How does a small protein hold on to a surface that is part oil and part charge? At this site, mostly helical, leucine, isoleucine and aromatic side chains lay among arginine, lysine, glutamine and histidine. A binder had to cover the nonpolar parts without stranding polar groups that water would otherwise satisfy.

The target was a DUF6057 family protein from Bacteroidales, possibly just one domain of it: MLNLGPELSYLCDRDSTNRMAFEYLMSNLILSNQITRFAENLGRIRNFAYPSLPRLYEEALYSYKLGVDDETFQALGFTISQETEKRFRNYYILYQHKELKKLKEQFGDTFWYYLHFLSPYGNKIIDK

The starting design was a 63-residue minibinder: SKQERILEYMKENLSPKRYRIQKVLVESPEGKNKKYLLDLVRGTANYAGEKIAETLEEIVEED

Computed backbone of the complex, before any changes:
Amino acid sequence: MLNLGPELSYLCDRDSTNRMAFEYLMSNLILSNQITRFAENLGRIRNFAYPSLPRLYEEALYSYKLGVDDETFQALGFTISQETEKRFRNYYILYQHKELKKLKEQFGDTFWYYLHFLSPYGNKIIDK
Amino acid sequence: SKQERILEYMKENLSPKRYRIQKVLVESPEGKNKKYLLDLVRGTANYAGEKIAETLEEIVEED
Repeated sequence: MLNLGPELSYLCDRDSTNRMAFEYLMSNLILSNQITRFAENLGRIRNFAYPSLPRLYEEALYSYKLGVDDETFQALGFTISQETEKRFRNYYILYQHKELKKLKEQFGDTFWYYLHFLSPYGNKIIDK
Repeated sequence: SKQERILEYMKENLSPKRYRIQKVLVESPEGKNKKYLLDLVRGTANYAGEKIAETLEEIVEED
């Protein structure tokens, strides 16, 4: 049985084509609110034939962008779609107004909703 | 500008974490939309209090 963070990172380092190890690593980092480590490992995605950045990854990446300066974010070489930026603006309006039912209905499948309401690791990324 | 005055007041009255998010939202294309901006500043009442939210709302409503 794999130790998640270190074991998955080791497997990715030993075999850059191991897609399963990469996807488990990224899911583990996202779900455990290790967003800095997530961003540090996102470049590994270029070893695989992803047609575009998965939406959940982009949502987590946007949370990273909000917490670091522009130079640090730009160094990663990724961009955030205008759609994700617009979705966050709409999410945050509802969040501020405590529109819990609308949040679940409209954004219940987002990283932001997971972190705020479902995660045992808290909701500090959005508020940071 | 109106957005600059809103951000100046927010910087003085909100936590740094809240201000950083508000700055991104106010400076977005939606921040020029009065309805959006009103919804945004009214939401601050839920964590910063009604006085702060009302002051921001007054700035948005000027004209």

Every structure and outcome here came from computation, so better and worse describe predicted interfaces and no affinity was measured.

The binder mainly used its second and third helices. From the second, Ile21, Val24 and Leu25 lay against a target patch formed by Leu66, Phe88, Arg89 and Tyr92. The third ran past the target's Ile93, Gln96, His97 and Lys98. Each step made one mutation in the parent sequence, meaning the best design up to that point.

## Step 1: R18D

R18D was predicted to leave binding about the same. Arg18, on the binder's second helix, had formed a salt bridge with the target's Asp127, whereas aspartate only grazed the target's Tyr92. Since even a charge reversal was tolerated, that bridge apparently contributed little. The parent sequence kept its arginine.

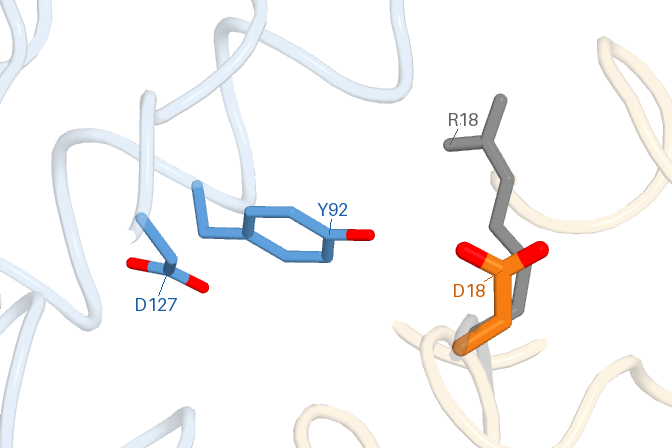
R18D near Tyr92 and Asp127, with the old side chain in gray, the new one in orange and target residues in blue. In every panel, a dashed line is a polar contact in that particular model; a bond that most other predictions lack is treated as absent in the text.

## Step 2: R42G

R42G was predicted to diminish binding sharply. Arg42, on the third helix, had only brushed the target's His97, yet the mutant had no reliable docking position. So light a contact hardly explained this. Glycine's flexibility may have destabilized the helix.

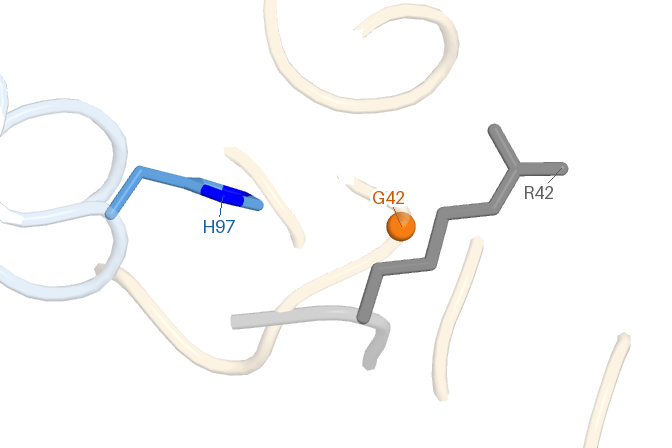
R42G beside the target's His97, with the variant laid onto the parent's pose.

## Step 3: N46V

Predicted binding fell steeply with N46V. On the third helix, Asn46 had hydrogen-bonded to the backbone of the target's Gln96 and rested against Lys98. Valine's side chain cannot make that bond, which may be why the mutant could not be placed with confidence.

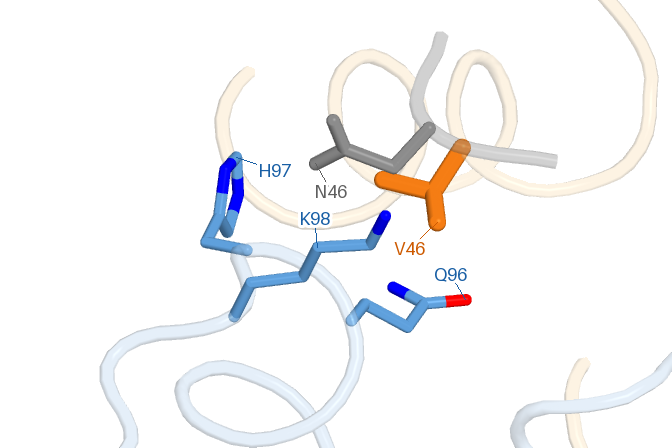
N46V with the target's Gln96, His97 and Lys98.

## Step 4: K17L

K17L was predicted to diminish binding greatly. Lys17, on the second helix, had no lasting contact with the target, but with leucine the binding arrangement became uncertain. No lost contact accounted for this, though a positive or water-compatible side chain may have mattered here.

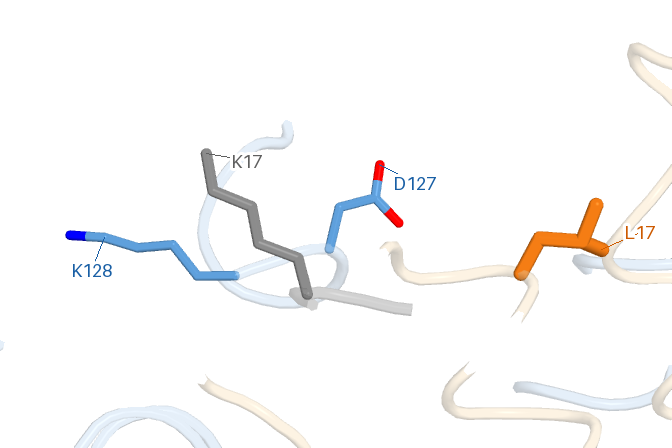
K17L overlaid on the parent's pose, near the target's Asp127 and Lys128.

## Step 5: R20W

With R20W, the prediction was for much weaker binding. Arg20 had reached from the second helix to hydrogen-bond with the backbone of the target's Leu66 and Val68. The mutant had no dependable pose. Arginine's flexible arm and multiple donors suit backbone carbonyls, and a rigid indole probably could not substitute.

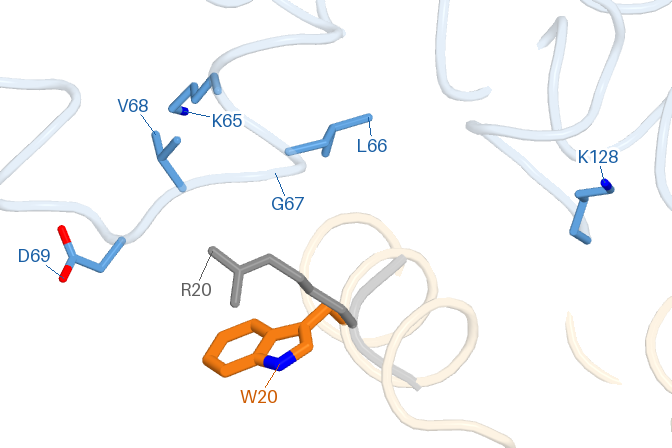
R20W beside the target stretch from Lys65 to Asp69, along with Lys128.

## Step 6: S28E

S28E was predicted to diminish binding severely. Ser28, in the loop after the second helix, had nestled against the target's Arg89. Glutamate might seem a natural partner for arginine, but no convincing complex emerged. Perhaps it was too long for the space, or was repelled by the target's nearby Glu85.

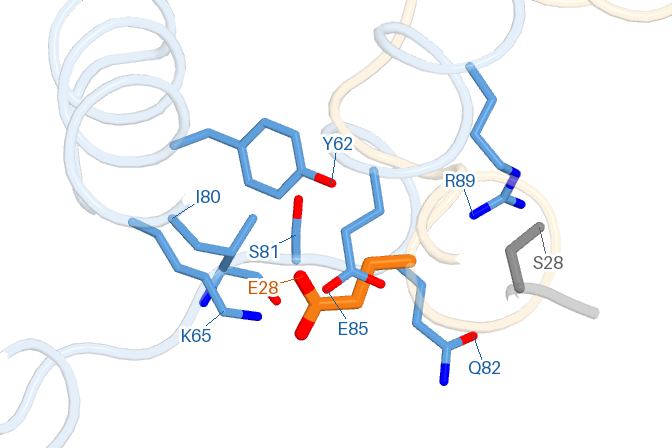
S28E superimposed on the parent's pose, with target residues including Tyr62, Lys65, Glu85 and Arg89.

## Step 7: T44V

T44V was predicted to boost binding. Before and after, this third-helix position made only glancing contact with the target's Gln96, so the contacts did not explain the gain. Valine keeps threonine's shape but trades its hydroxyl for a methyl, which may have improved packing within the binder. Val44 joined the parent sequence.

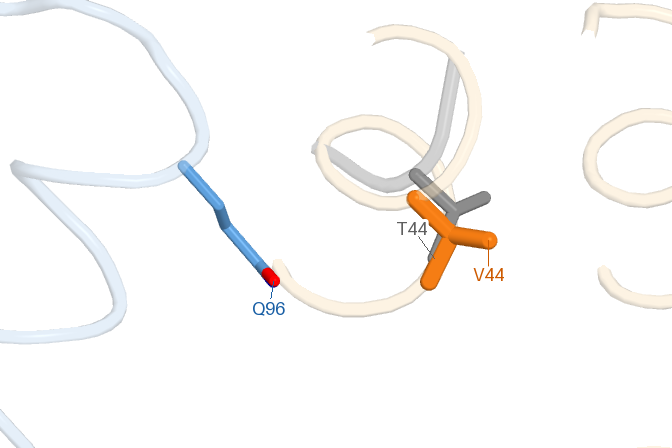
T44V next to the target's Gln96.

## Step 8: K17R

A boost in predicted binding came with K17R. In the current parent, the binder's Lys17 just skimmed the target's Ile125. Arginine lay against Asp127, and the binder's Asp39 gained packing against His97. Together with the leucine result, this suggested that position 17 favored a positive charge, best presented by arginine's broad guanidinium group. Arg17 was carried forward.

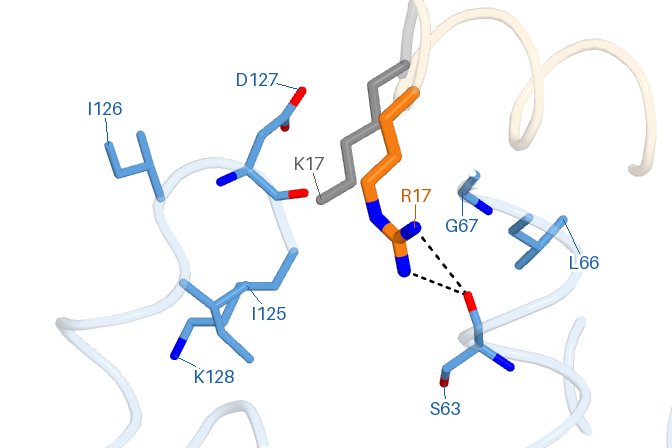
K17R among target residues including Ser63, Leu66, Ile125 and Asp127.

## Step 9: E61K

E61K was predicted to diminish binding. Neither glutamate nor lysine at this fourth-helix position made steady contact with the target, although the binder's Asp39 lost its packing on His97. Any effect was presumably indirect, perhaps through the binder's overall charge. Glu61 stayed.

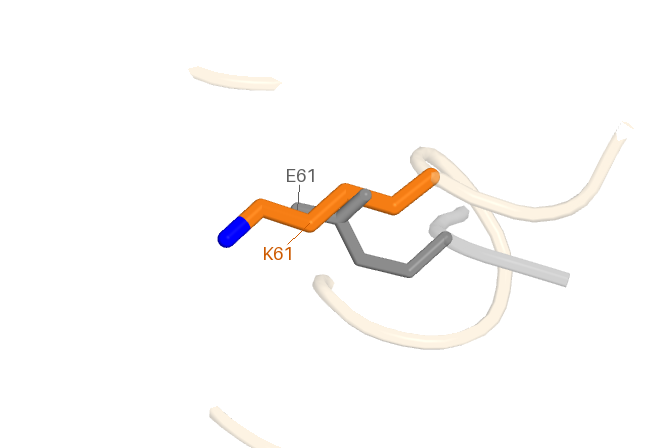
E61K, with no target residue close enough to be drawn.

## Step 10: G43V

For G43V, predicted binding dropped a long way. Gly43, on the third helix, had barely met the target's Gln96 and His97, and valine pressed against both. The binder's Arg20 gained contacts with Leu66 and Val68, but its Arg18 lost a hydrogen bond to Tyr92, its Glu30 a salt bridge to Arg89, and its Asp39 a backbone hydrogen bond to His97. The added bulk seemed to disturb a close approach.

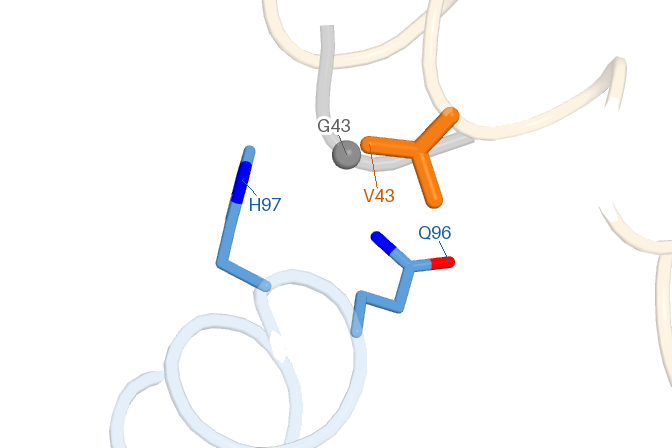
G43V facing the target's Gln96 and His97.

## Step 11: E30Y

E30Y was predicted to diminish binding drastically. The binder's loop residue Glu30 had paired with the target's Arg89. The mutant docked differently, with tyrosine against the target's Leu11, Met20, Ala21 and Tyr24 and hydrogen-bonded to Asn18. These contacts belonged to another face of the target and did not signal a better fit.

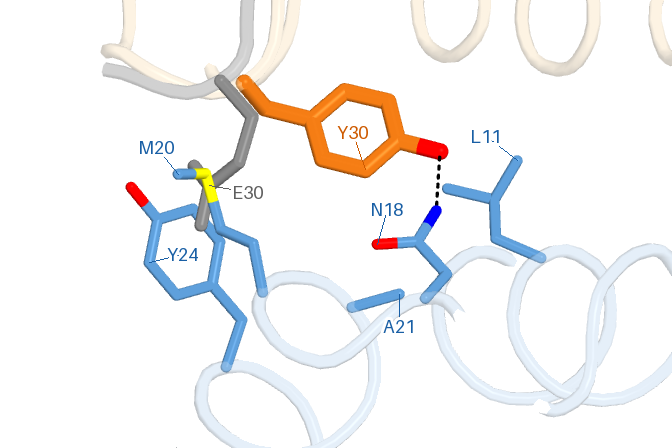
E30Y with the target's Leu11, Asn18, Met20, Ala21 and Tyr24, the old binder laid onto the new pose.

## Step 12: E30D

E30D was also predicted to diminish binding by a wide margin. Aspartate kept the charge that had paired with the target's Arg89, but on a shorter arm, and no trustworthy pose was found. Charge alone was evidently insufficient. Glutamate's reach, or its influence on the binder's loop, may have mattered.

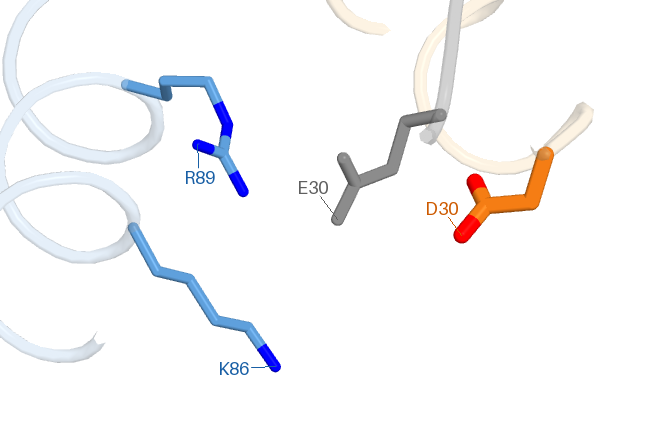
E30D placed on the parent's pose, near the target's Lys86 and Arg89.

## Step 13: R18L

R18L brought a large loss of predicted binding. The binder's Arg18 now had a hydrogen bond to the target's Tyr92 as well as its bridge to Asp127, and the leucine mutant did not settle into a clear position. Aspartate had been tolerated, albeit in an earlier parent, so the requirement may have been for polarity more than for arginine itself.

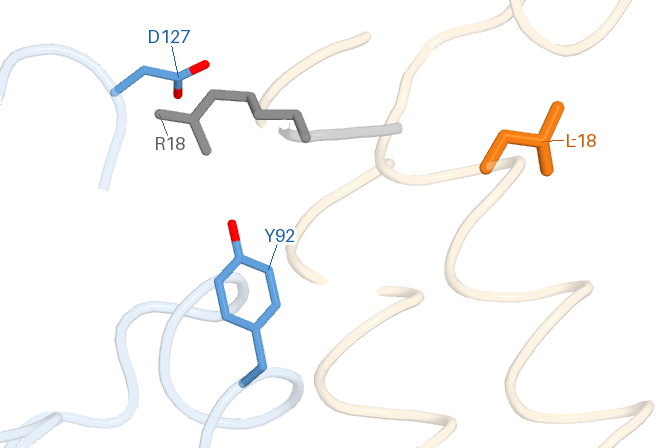
R18L overlaid on the parent's pose, beside the target's Tyr92 and Asp127.

## Step 14: I21T

I21T was predicted to diminish binding. Like isoleucine, threonine at this second-helix position sat against the target's Phe88 and Tyr92. The binder's Arg20 gained contacts with Val68 and its Leu25 with Tyr92, while its Glu30 lost the bridge to Arg89. A smaller, more polar side chain was probably a poorer match for the aromatic rings.

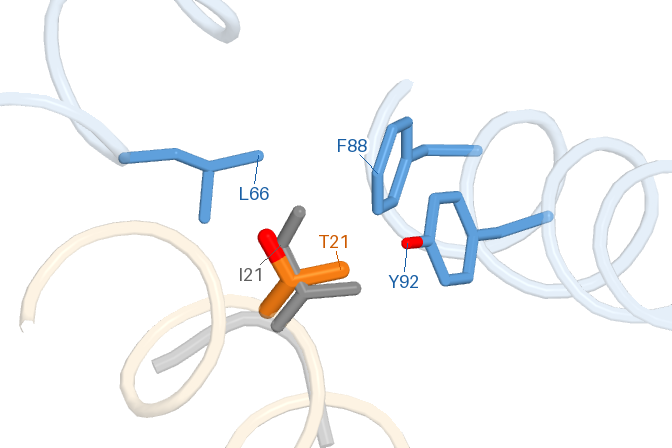
I21T against the target's Leu66, Phe88 and Tyr92.

## Step 15: G43W

G43W was predicted to diminish binding heavily. Where the binder's glycine had scarcely touched, tryptophan lay across the target's Gln96, His97 and Lys98 and hydrogen-bonded to His97. The gains and losses elsewhere matched those of G43V, including loss of the backbone bond between the binder's Asp39 and His97. Both results suggested that there was little room for a side chain here.

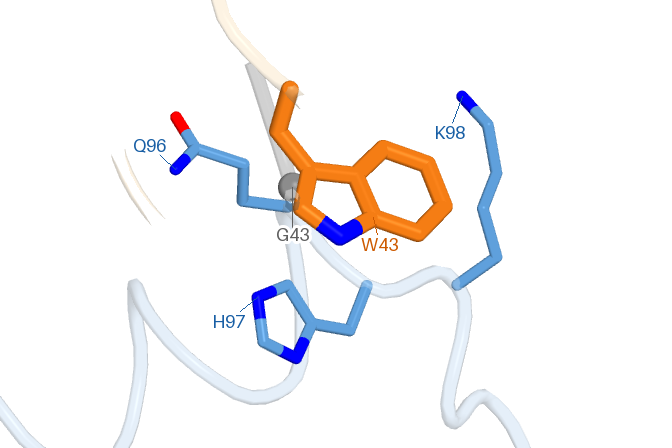
G43W with the target's Gln96, His97 and Lys98.

## Step 16: L25V

Much poorer binding was predicted for L25V. Leu25, on the second helix, had leaned on the target's Arg89, while valine only grazed Arg89 and Tyr92. The binder shifted, and its Asp39 stopped packing against His97. Being hydrophobic was apparently not enough without leucine's length, and valine also suits helices less well.

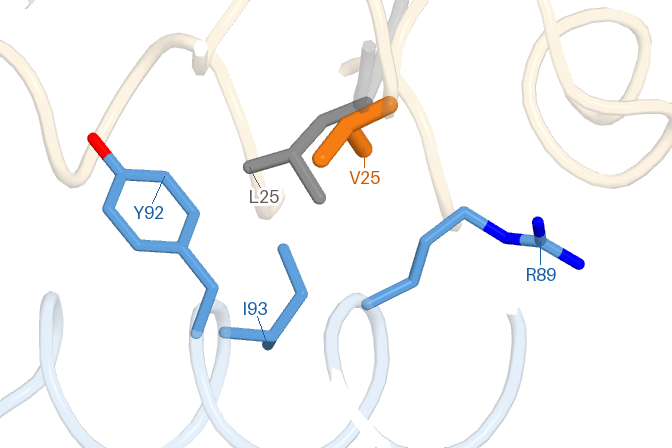
L25V near the target's Arg89, Tyr92 and Ile93.

## Step 17: Y47V

Y47V was predicted to boost binding. Valine, like tyrosine, rested on the target's Gln96 from the third helix. The binder's Arg20 gained packing on Leu66 and Val68 and a hydrogen bond to the Val68 backbone. Meanwhile, its Arg18 lost the bond to Tyr92, Glu30 the bridge to Arg89, and Asp39 its packing on His97.

The smaller side chain may have let the binder settle more comfortably. Similar shifts had accompanied the position 43 mutations, but this time the backbone bond between Asp39 and His97 survived, which may help explain the difference. Val47 was kept.

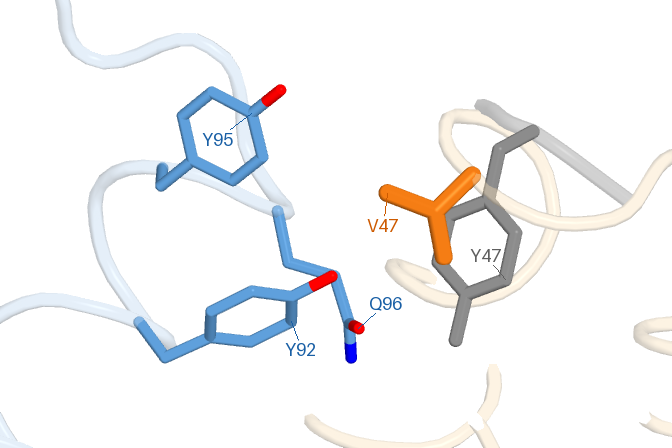
Y47V with the target's Tyr92, Tyr95 and Gln96.

## What the target asked of a binder

The best design combined T44V, K17R and Y47V. Its modelled interface was confident, and its predicted binding far better than at the start.

Its sequence was: SKQERILEYMKENLSPRRYRIQKVLVESPEGKNKKYLLDLVRGVANVAGEKIAETLEEIVEED

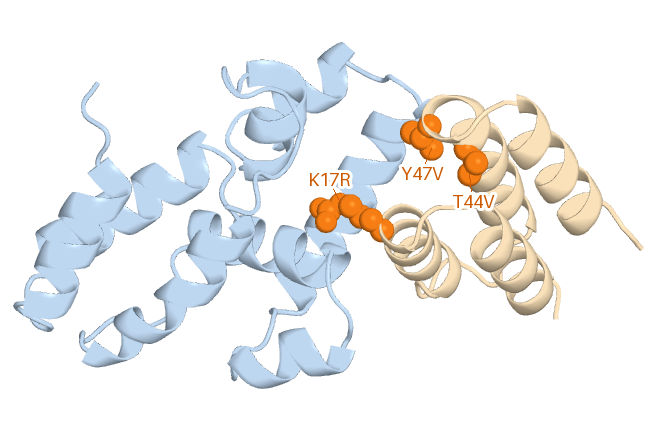
The final complex, with the target in pale blue, the binder in pale orange and side chains that differ from the start as orange spheres.

On the binder's second helix, the predictions favored arginines able to reach the target's backbone. In the final model, Arg17 bonded to Ser63, and Arg20 to Leu66 and Val68. Beside them, they favored full-sized hydrophobic side chains, with Ile21 against the target's Leu66, Phe88 and Tyr92, and Leu25 against Arg89. The binder's Val24 and small Ser28 also rested on Arg89.

The third helix seemed to need a close approach, with glycine at position 43 and compact valines at 44 and 47. The binder's Gln22, Leu40 and Asn46 made hydrogen bonds with the target's Gln96, while Asp39 bonded to His97 and Tyr36 covered Ile93. The predictions also favored keeping the binder's Glu30, Arg42 and Glu61, and a polar residue at 18, although none was a main contact in the final model.

They argued against bulk at binder position 43, glutamate at 28, shorter side chains at 21 and 25, and hydrophobic replacements at 17, 18, 20 and 46. Overall, they favored a snug nonpolar patch bordered by hydrogen bonds to the target's backbone, and gave no reward for simply adding contacts.